Biochemist: The target is a Trichoderma protein containing an Up-regulated during septation protein 1 domain, and the binder is an antibody Fv.

Target, possibly just one domain: MASILPGRVTEERMMQIRAKSKLREKLVQVVEKVEERLQIVYEQMELLRQRRFEIDRQIITYDQRLRLRGEVQDNMAARKVEADELREQLAVAIHELEDYDDMMQSRAPKHLYSTTPEAGYRY

Starting design: VH: QVQLVQSGAEVKKPGSSVKVSCKASGYTVIFNATSWVRQAPGQGLEYLGIIGFKYGTANYNEKFKGRVTITADKSTSTAYMELSSLRSEDTAVYYCAREQYLGFYPLDAMDVWGQGTMVTVSS VL: DVVMTQSPLSLPVTLGQPASISCRSSQSLDDDMLPTQLYWFQQRPGQSPRRLIYKVSNRDSGVPDRFSGSGSGTDFTLKISRVEAEDVGVYYCMQGSHFPYTFGQGTKLEIK

Folding the sequences together gives this model.
Amino acid sequence: MASILPGRVTEERMMQIRAKSKLREKLVQVVEKVEERLQIVYEQMELLRQRRFEIDRQIITYDQRLRLRGEVQDNMAARKVEADELREQLAVAIHELEDYDDMMQSRAPKHLYSTTPEAGYRY
Amino acid sequence: QVQLVQSGAEVKKPGSSVKVSCKASGYTVIFNATSWVRQAPGQGLEYLGIIGFKYGTANYNEKFKGRVTITADKSTSTAYMELSSLRSEDTAVYYCAREQYLGFYPLDAMDVWGQGTMVTVSS
Amino acid sequence: DVVMTQSPLSLPVTLGQPASISCRSSQSLDDDMLPTQLYWFQQRPGQSPRRLIYKVSNRDSGVPDRFSGSGSGTDFTLKISRVEAEDVGVYYCMQGSHFPYTFGQGTKLEIK
């Protein structure tokens, strides 16, 4: 007896739906994680802009001002590189999510859409 | 495939309102925003404003003095632009376009455009 | 608002010859945090605009390598190394560094 019982067929379909939902959830989490990291870098860059403004308003020696400006400039350069890398990672992560959604839309059986409950793969 | 599909052409009387829809497919709208641009016959492009899907936050070109309202519906992946107190000068093709933002930081602009909606305002 | 000024506004070109379009902004588009938000769009007759170049010099997928963008500050250029018949249309620059985003007037490219 190798036939699939009605409830067992339903269980296999539900496992497929849950597995697809779990994969999509991971892709979304990657995007969100990269977004969070990039937001932090932008906030650090804003603090560096404010620090440069503060240095320019201080009554300090020329040599001290030059040294402090240099530290801010170096840190800003490092943050720009980090932001560039994170923007590239973000574009890749979003593209992967888009590719996943496009693939699932083109592969979804018609009858499945007409009979299944709402699921995370509706797009 | 990533696409934006807009509602059909409209003919309106001066003083009335028009609401144009823009339905997104092939991408995850909560990581994106939708902007609106118009083009009067034989003329250039003019930016109206933008809405983010995640929080429903809109920002408007002040030129339109509160006549424009941009909204979004996450559940249908659809953005709307409503222009009130129509004048003959509002006759134009209205476009939606995809944008990418992180918080207040623009990441990428207008990489995908809708097909356009002709709005004709005549007495 | 930032004013974007394109030149020329009309650009007749012989097939196979280069074309160059200038875009100048009324204030700098440079930023110490973000990449410069300068974009180029092509609008073929009867079609929606299509993005060609993003963030000054980056070509979009599917855009031929005969298109290139360059510039900084207030001065930007779109170049087409060898114009083809399919390049006919209107070209717009746009700045996204300052809200509201603003477009140049457009440059109509035609084949002589």

How does the antibody sit?

Structural biologist: Every structure and outcome here is computed, not measured. H: and L: mark the antibody's heavy and light chains, each numbered sequentially, and target residues have no prefix.

The antibody lies across a helical surface. H:L102, H:Y105 and H:L107 in CDR-H3 gather around Y42, together with L:M33 and L:L34 in CDR-L1. On one side, L:D31 forms a salt bridge with R49, and L:D32 with R49 and R52. On the other, H:T28 and H:F31 in CDR-H1 rest against L97, while H:R98 pairs with E98.

Biochemist: What happens with H:L107→S and L:D32→W?

Structural biologist: That mutant ranks far worse than the start and cannot be placed reliably on the target. Serine probably gives up leucine's hydrophobic contact with Y42, while tryptophan cannot replace aspartate's salt bridges to R49 and R52. Either substitution could be responsible.

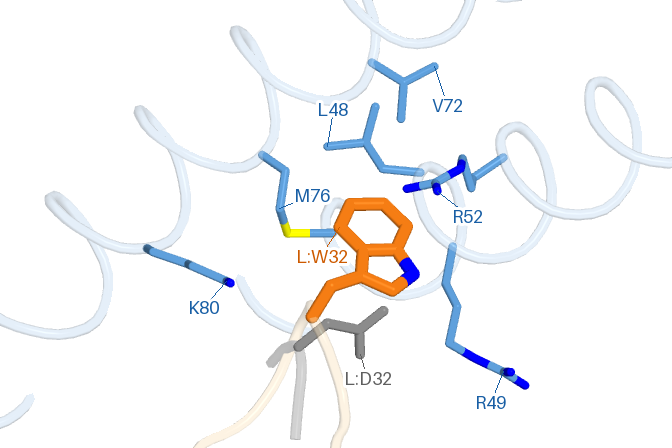
L:D32→W near R49, R52 and K80, with the old side chain gray, the new one orange and target residues blue. Each close-up shows one of several predicted models, with close polar atoms joined by dashes; the text goes by what most predictions agree on, which may be fewer bonds.

Biochemist: How about H:Y105→L with L:L34→V?

Structural biologist: It is predicted to bind far more weakly than the start, with no dependable pose. Both original residues touch Y42, and H:Y105 also hydrogen-bonds to E46. Leucine lacks the ring and hydroxyl, and valine has a shorter reach, so simply being hydrophobic may not suffice here.

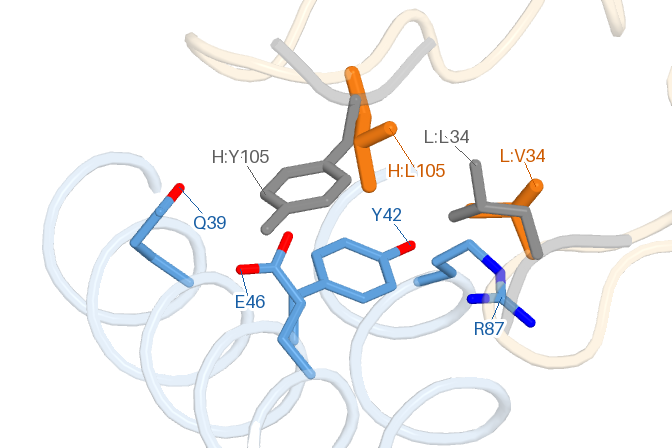
H:Y105→L and L:L34→V laid onto the earlier design's pose, with Q39, Y42, E46 and R87.

Biochemist: And L:L34→R alone?

Structural biologist: It is predicted to be strongly deleterious relative to the start. The new contacts are uncertain, but a long, charged side chain seems a poor replacement for leucine against the Y42 ring.

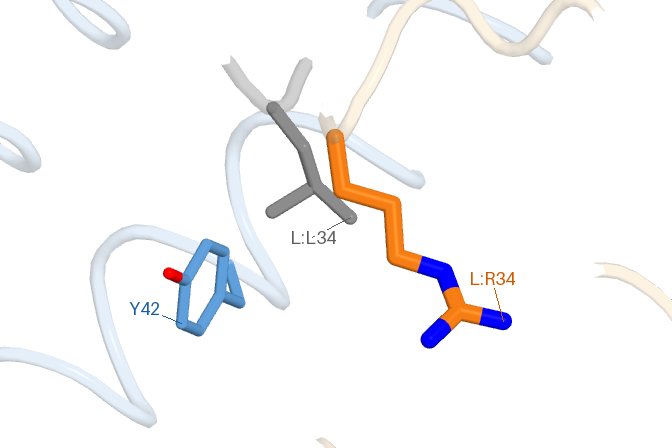
L:L34→R beside Y42.

Biochemist: What do H:T28→V and L:D32→E do?

Structural biologist: Together they rank better, and this mutant becomes the running best. H:V28 keeps the L97 contact, which suits its nonpolar side chain, and adds a backbone hydrogen bond with E98. The longer L:E32 loses R49 and touches M76, retaining the R52 salt bridge and a backbone hydrogen bond with K80.

The pose also shifts. H:K54 gains a salt bridge to E35, H:R98 loses its bridge to E98, and L:K55 no longer sits close to the similarly charged R87. Neither substitution can take sole credit.

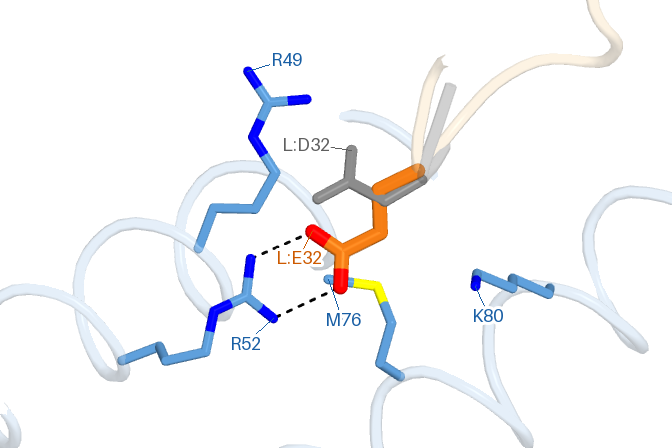
L:D32→E among R49, R52, M76 and K80.

Biochemist: On that background, what about H:Y27→K and L:M33→N?

Structural biologist: The pair is predicted to diminish binding sharply, leaving no trustworthy pose. H:Y27 only grazes E98, whereas L:M33 nestles against Y42, M45, E46 and R49. Putting a short, polar asparagine there is the likelier cause, though the lysine may contribute.

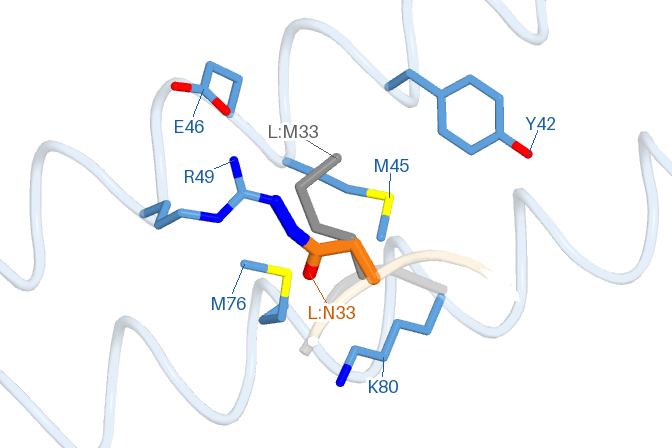
L:M33→N with Y42, M45, E46 and R49.

Biochemist: And H:Y27→L, H:Y105→R and L:D31→N?

Structural biologist: This mutant ranks far below the running best, and its placement is unresolved. Beforehand, H:Y27 and L:D31 only brush E98 and R49, respectively, while H:Y105 lies against Y42. Losing that aromatic contact is a plausible explanation, consistent with the earlier leucine mutant, but neither isolates it.

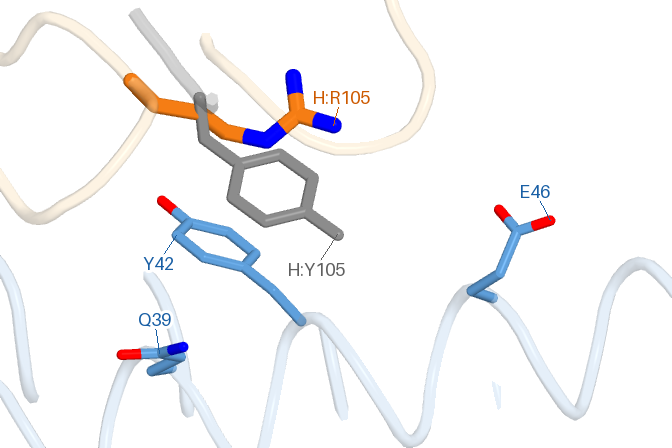
H:Y105→R near Q39, Y42 and E46.

Biochemist: What does H:N32→Y do in CDR-H1?

Structural biologist: It is predicted to boost binding and is carried into the new running best. Asparagine makes no consistent contact with the target, whereas tyrosine reaches I94. The larger ring probably helps by covering a hydrophobic side chain that asparagine leaves unused.

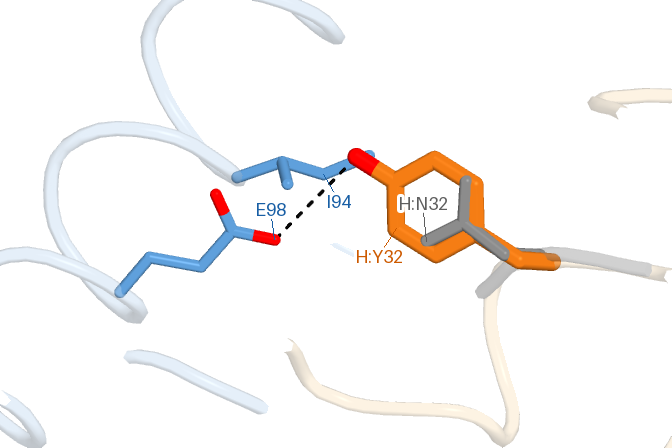
H:N32→Y beside I94 and E98.

Biochemist: How do H:L102→F and L:P35→D fare?

Structural biologist: They underperform the running best by a wide margin in silico. Phenylalanine touches E35, L38, Q39 and Y42, just as leucine does, but H:L107 loses Y42, and H:F31 trades E32 and E35 for I94. In CDR-L1, L:D35 replaces proline's packing against R87 with a salt bridge, yet also lies near the negatively charged D84. Extra bulk, repulsion or both may outweigh that bridge.

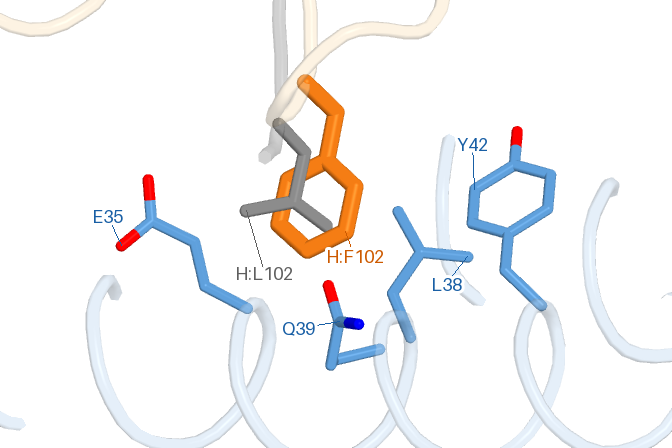
H:L102→F with E35, L38, Q39 and Y42.

Biochemist: What if H:L102→F comes with H:G52→A instead?

Structural biologist: That also ranks far worse than the running best. Neither glycine nor alanine at this CDR-H2 position steadily touches the target. Phenylalanine keeps leucine's partners, but again H:L107 loses Y42 and H:F31 loses E32 while gaining I94. H:Y32 also picks up E98. The repeated losses suggest that the ring disturbs neighbouring packing, although an internal effect of alanine remains possible.

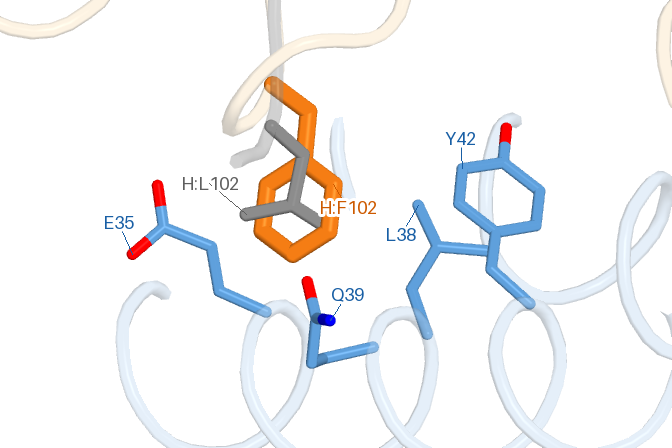
H:L102→F amid E35, L38, Q39 and Y42.

Biochemist: What about H:R98→A?

Structural biologist: It is predicted to bind much more weakly than the running best, with no reliable pose. H:R98 now hardly reaches E98, so target contacts do not explain this. At the base of CDR-H3, the arginine may support the loop's shape.

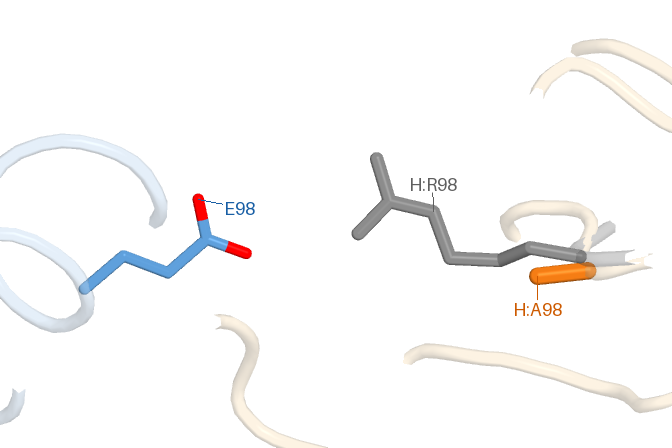
H:R98→A near E98.

Biochemist: And H:Y27→R, H:L102→I and L:P35→M?

Structural biologist: The combination is predicted to be roughly neutral, so the running best stands. Isoleucine retains leucine's partners, and H:L107 gains L38. H:R27 exchanges a faint E98 contact for packing against R24, which carries the same charge, while L:M35 only skims R87. H:F31 loses E32, and H:Y105 loses its hydrogen bond to E46. Gains and losses may cancel.

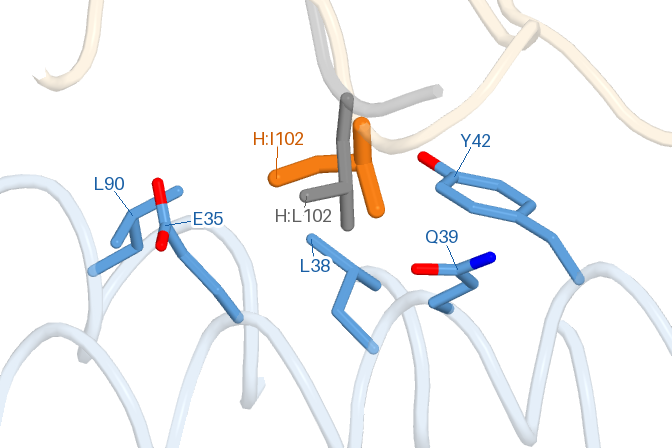
H:L102→I with E35, L38, Q39, Y42 and L90.

Biochemist: How about H:Y32→F with H:G103→H?

Structural biologist: It ranks worse than the running best. Phenylalanine still meets I94, and histidine, like glycine, scarcely contacts Q39. Elsewhere, the H:K54 bridge to E35 and the H:Y105 hydrogen bond to E46 disappear. Those losses may outweigh the gains, which include a restored bridge between H:R98 and E98.

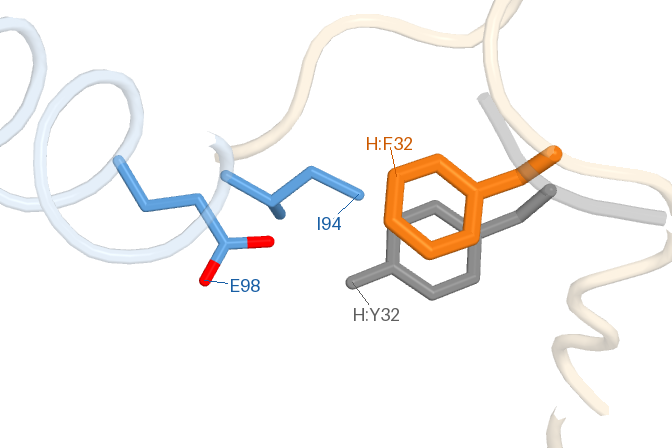
H:Y32→F beside I94 and E98.

Biochemist: And H:Y32→F with H:L102→I and L:D31→R?

Structural biologist: This mutant underperforms the running best in silico. The pose shifts, and H:F32 keeps I94, but H:I102 loses L38 and Y42. L:R31 has no steady contact in place of aspartate's bridge to R49, plausibly because the arginines repel. H:Y105 again loses its bond to E46, although H:R98 pairs with E98 and H:L107 reaches L38. Both mutants lacking the H:Y32 hydroxyl rank worse, but neither singles it out.

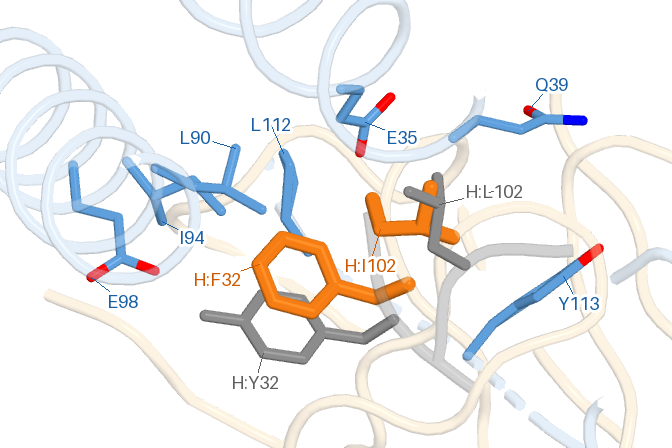
H:L102→I and H:Y32→F with E35, Q39, L90, I94 and E98.

Biochemist: What comes of H:Y101→K, L:E32→D and L:M33→I?

Structural biologist: The mutant is predicted to bind more tightly and becomes the running best. L:D32, the starting residue, regains packing against R49 while keeping the R52 bridge and the backbone bond with K80. L:I33 meets Y42, M45, E46 and R49 as methionine does, perhaps benefiting from being less flexible. Neither H:Y101 nor H:K101 in CDR-H3 has a steady target contact, so any effect there is probably indirect. The contributions cannot be separated.

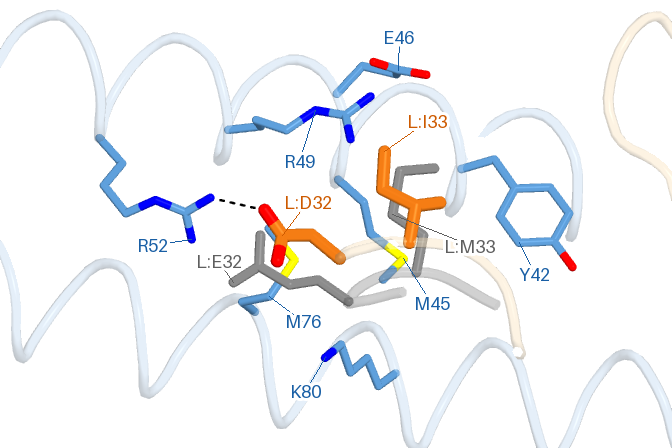
L:M33→I and L:E32→D with Y42, M45, E46, R49, R52 and K80.

Biochemist: Which design ranks best overall?

Structural biologist: That one, which differs from the start by H:T28→V, H:N32→Y, H:Y101→K and L:M33→I. It ranks far better than the start, and its interface is predicted with moderate confidence.

Final design: VH: QVQLVQSGAEVKKPGSSVKVSCKASGYVVIFYATSWVRQAPGQGLEYLGIIGFKYGTANYNEKFKGRVTITADKSTSTAYMELSSLRSEDTAVYYCAREQKLGFYPLDAMDVWGQGTMVTVSS VL: DVVMTQSPLSLPVTLGQPASISCRSSQSLDDDILPTQLYWFQQRPGQSPRRLIYKVSNRDSGVPDRFSGSGSGTDFTLKISRVEAEDVGVYYCMQGSHFPYTFGQGTKLEIK

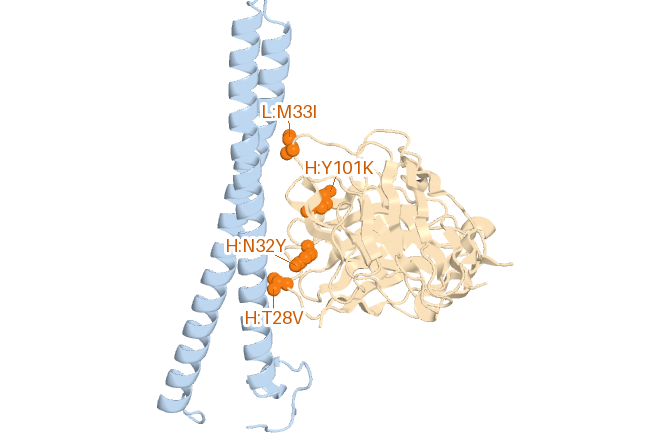
The whole final complex, with the target pale blue, the binder pale orange and side chains that differ from the start as orange spheres.

Biochemist: So what does this target want from a binder?

Structural biologist: The predictions favor a hydrophobic cluster around Y42, with leucines at H:102, H:107 and L:34, isoleucine or methionine at L:33, and a tyrosine at H:105 that can also bond to E46. Toward I94 and L97, they favor nonpolar and aromatic coverage from H:V28, H:F31 and H:Y32, with the clearest evidence for that tyrosine. Complementary charges complete the interface, with acids at L:31 and L:32 facing R49 and R52, and H:K54 facing E32 and E35.

They also favor keeping H:R98 despite its scant contact, and avoiding arginine at L:34. Less certainly, because these substitutions come in combinations, they argue against phenylalanine at H:102, small polar residues at H:107 or L:33, replacing H:Y32 or H:Y105, and removing the acids that face the target's arginines.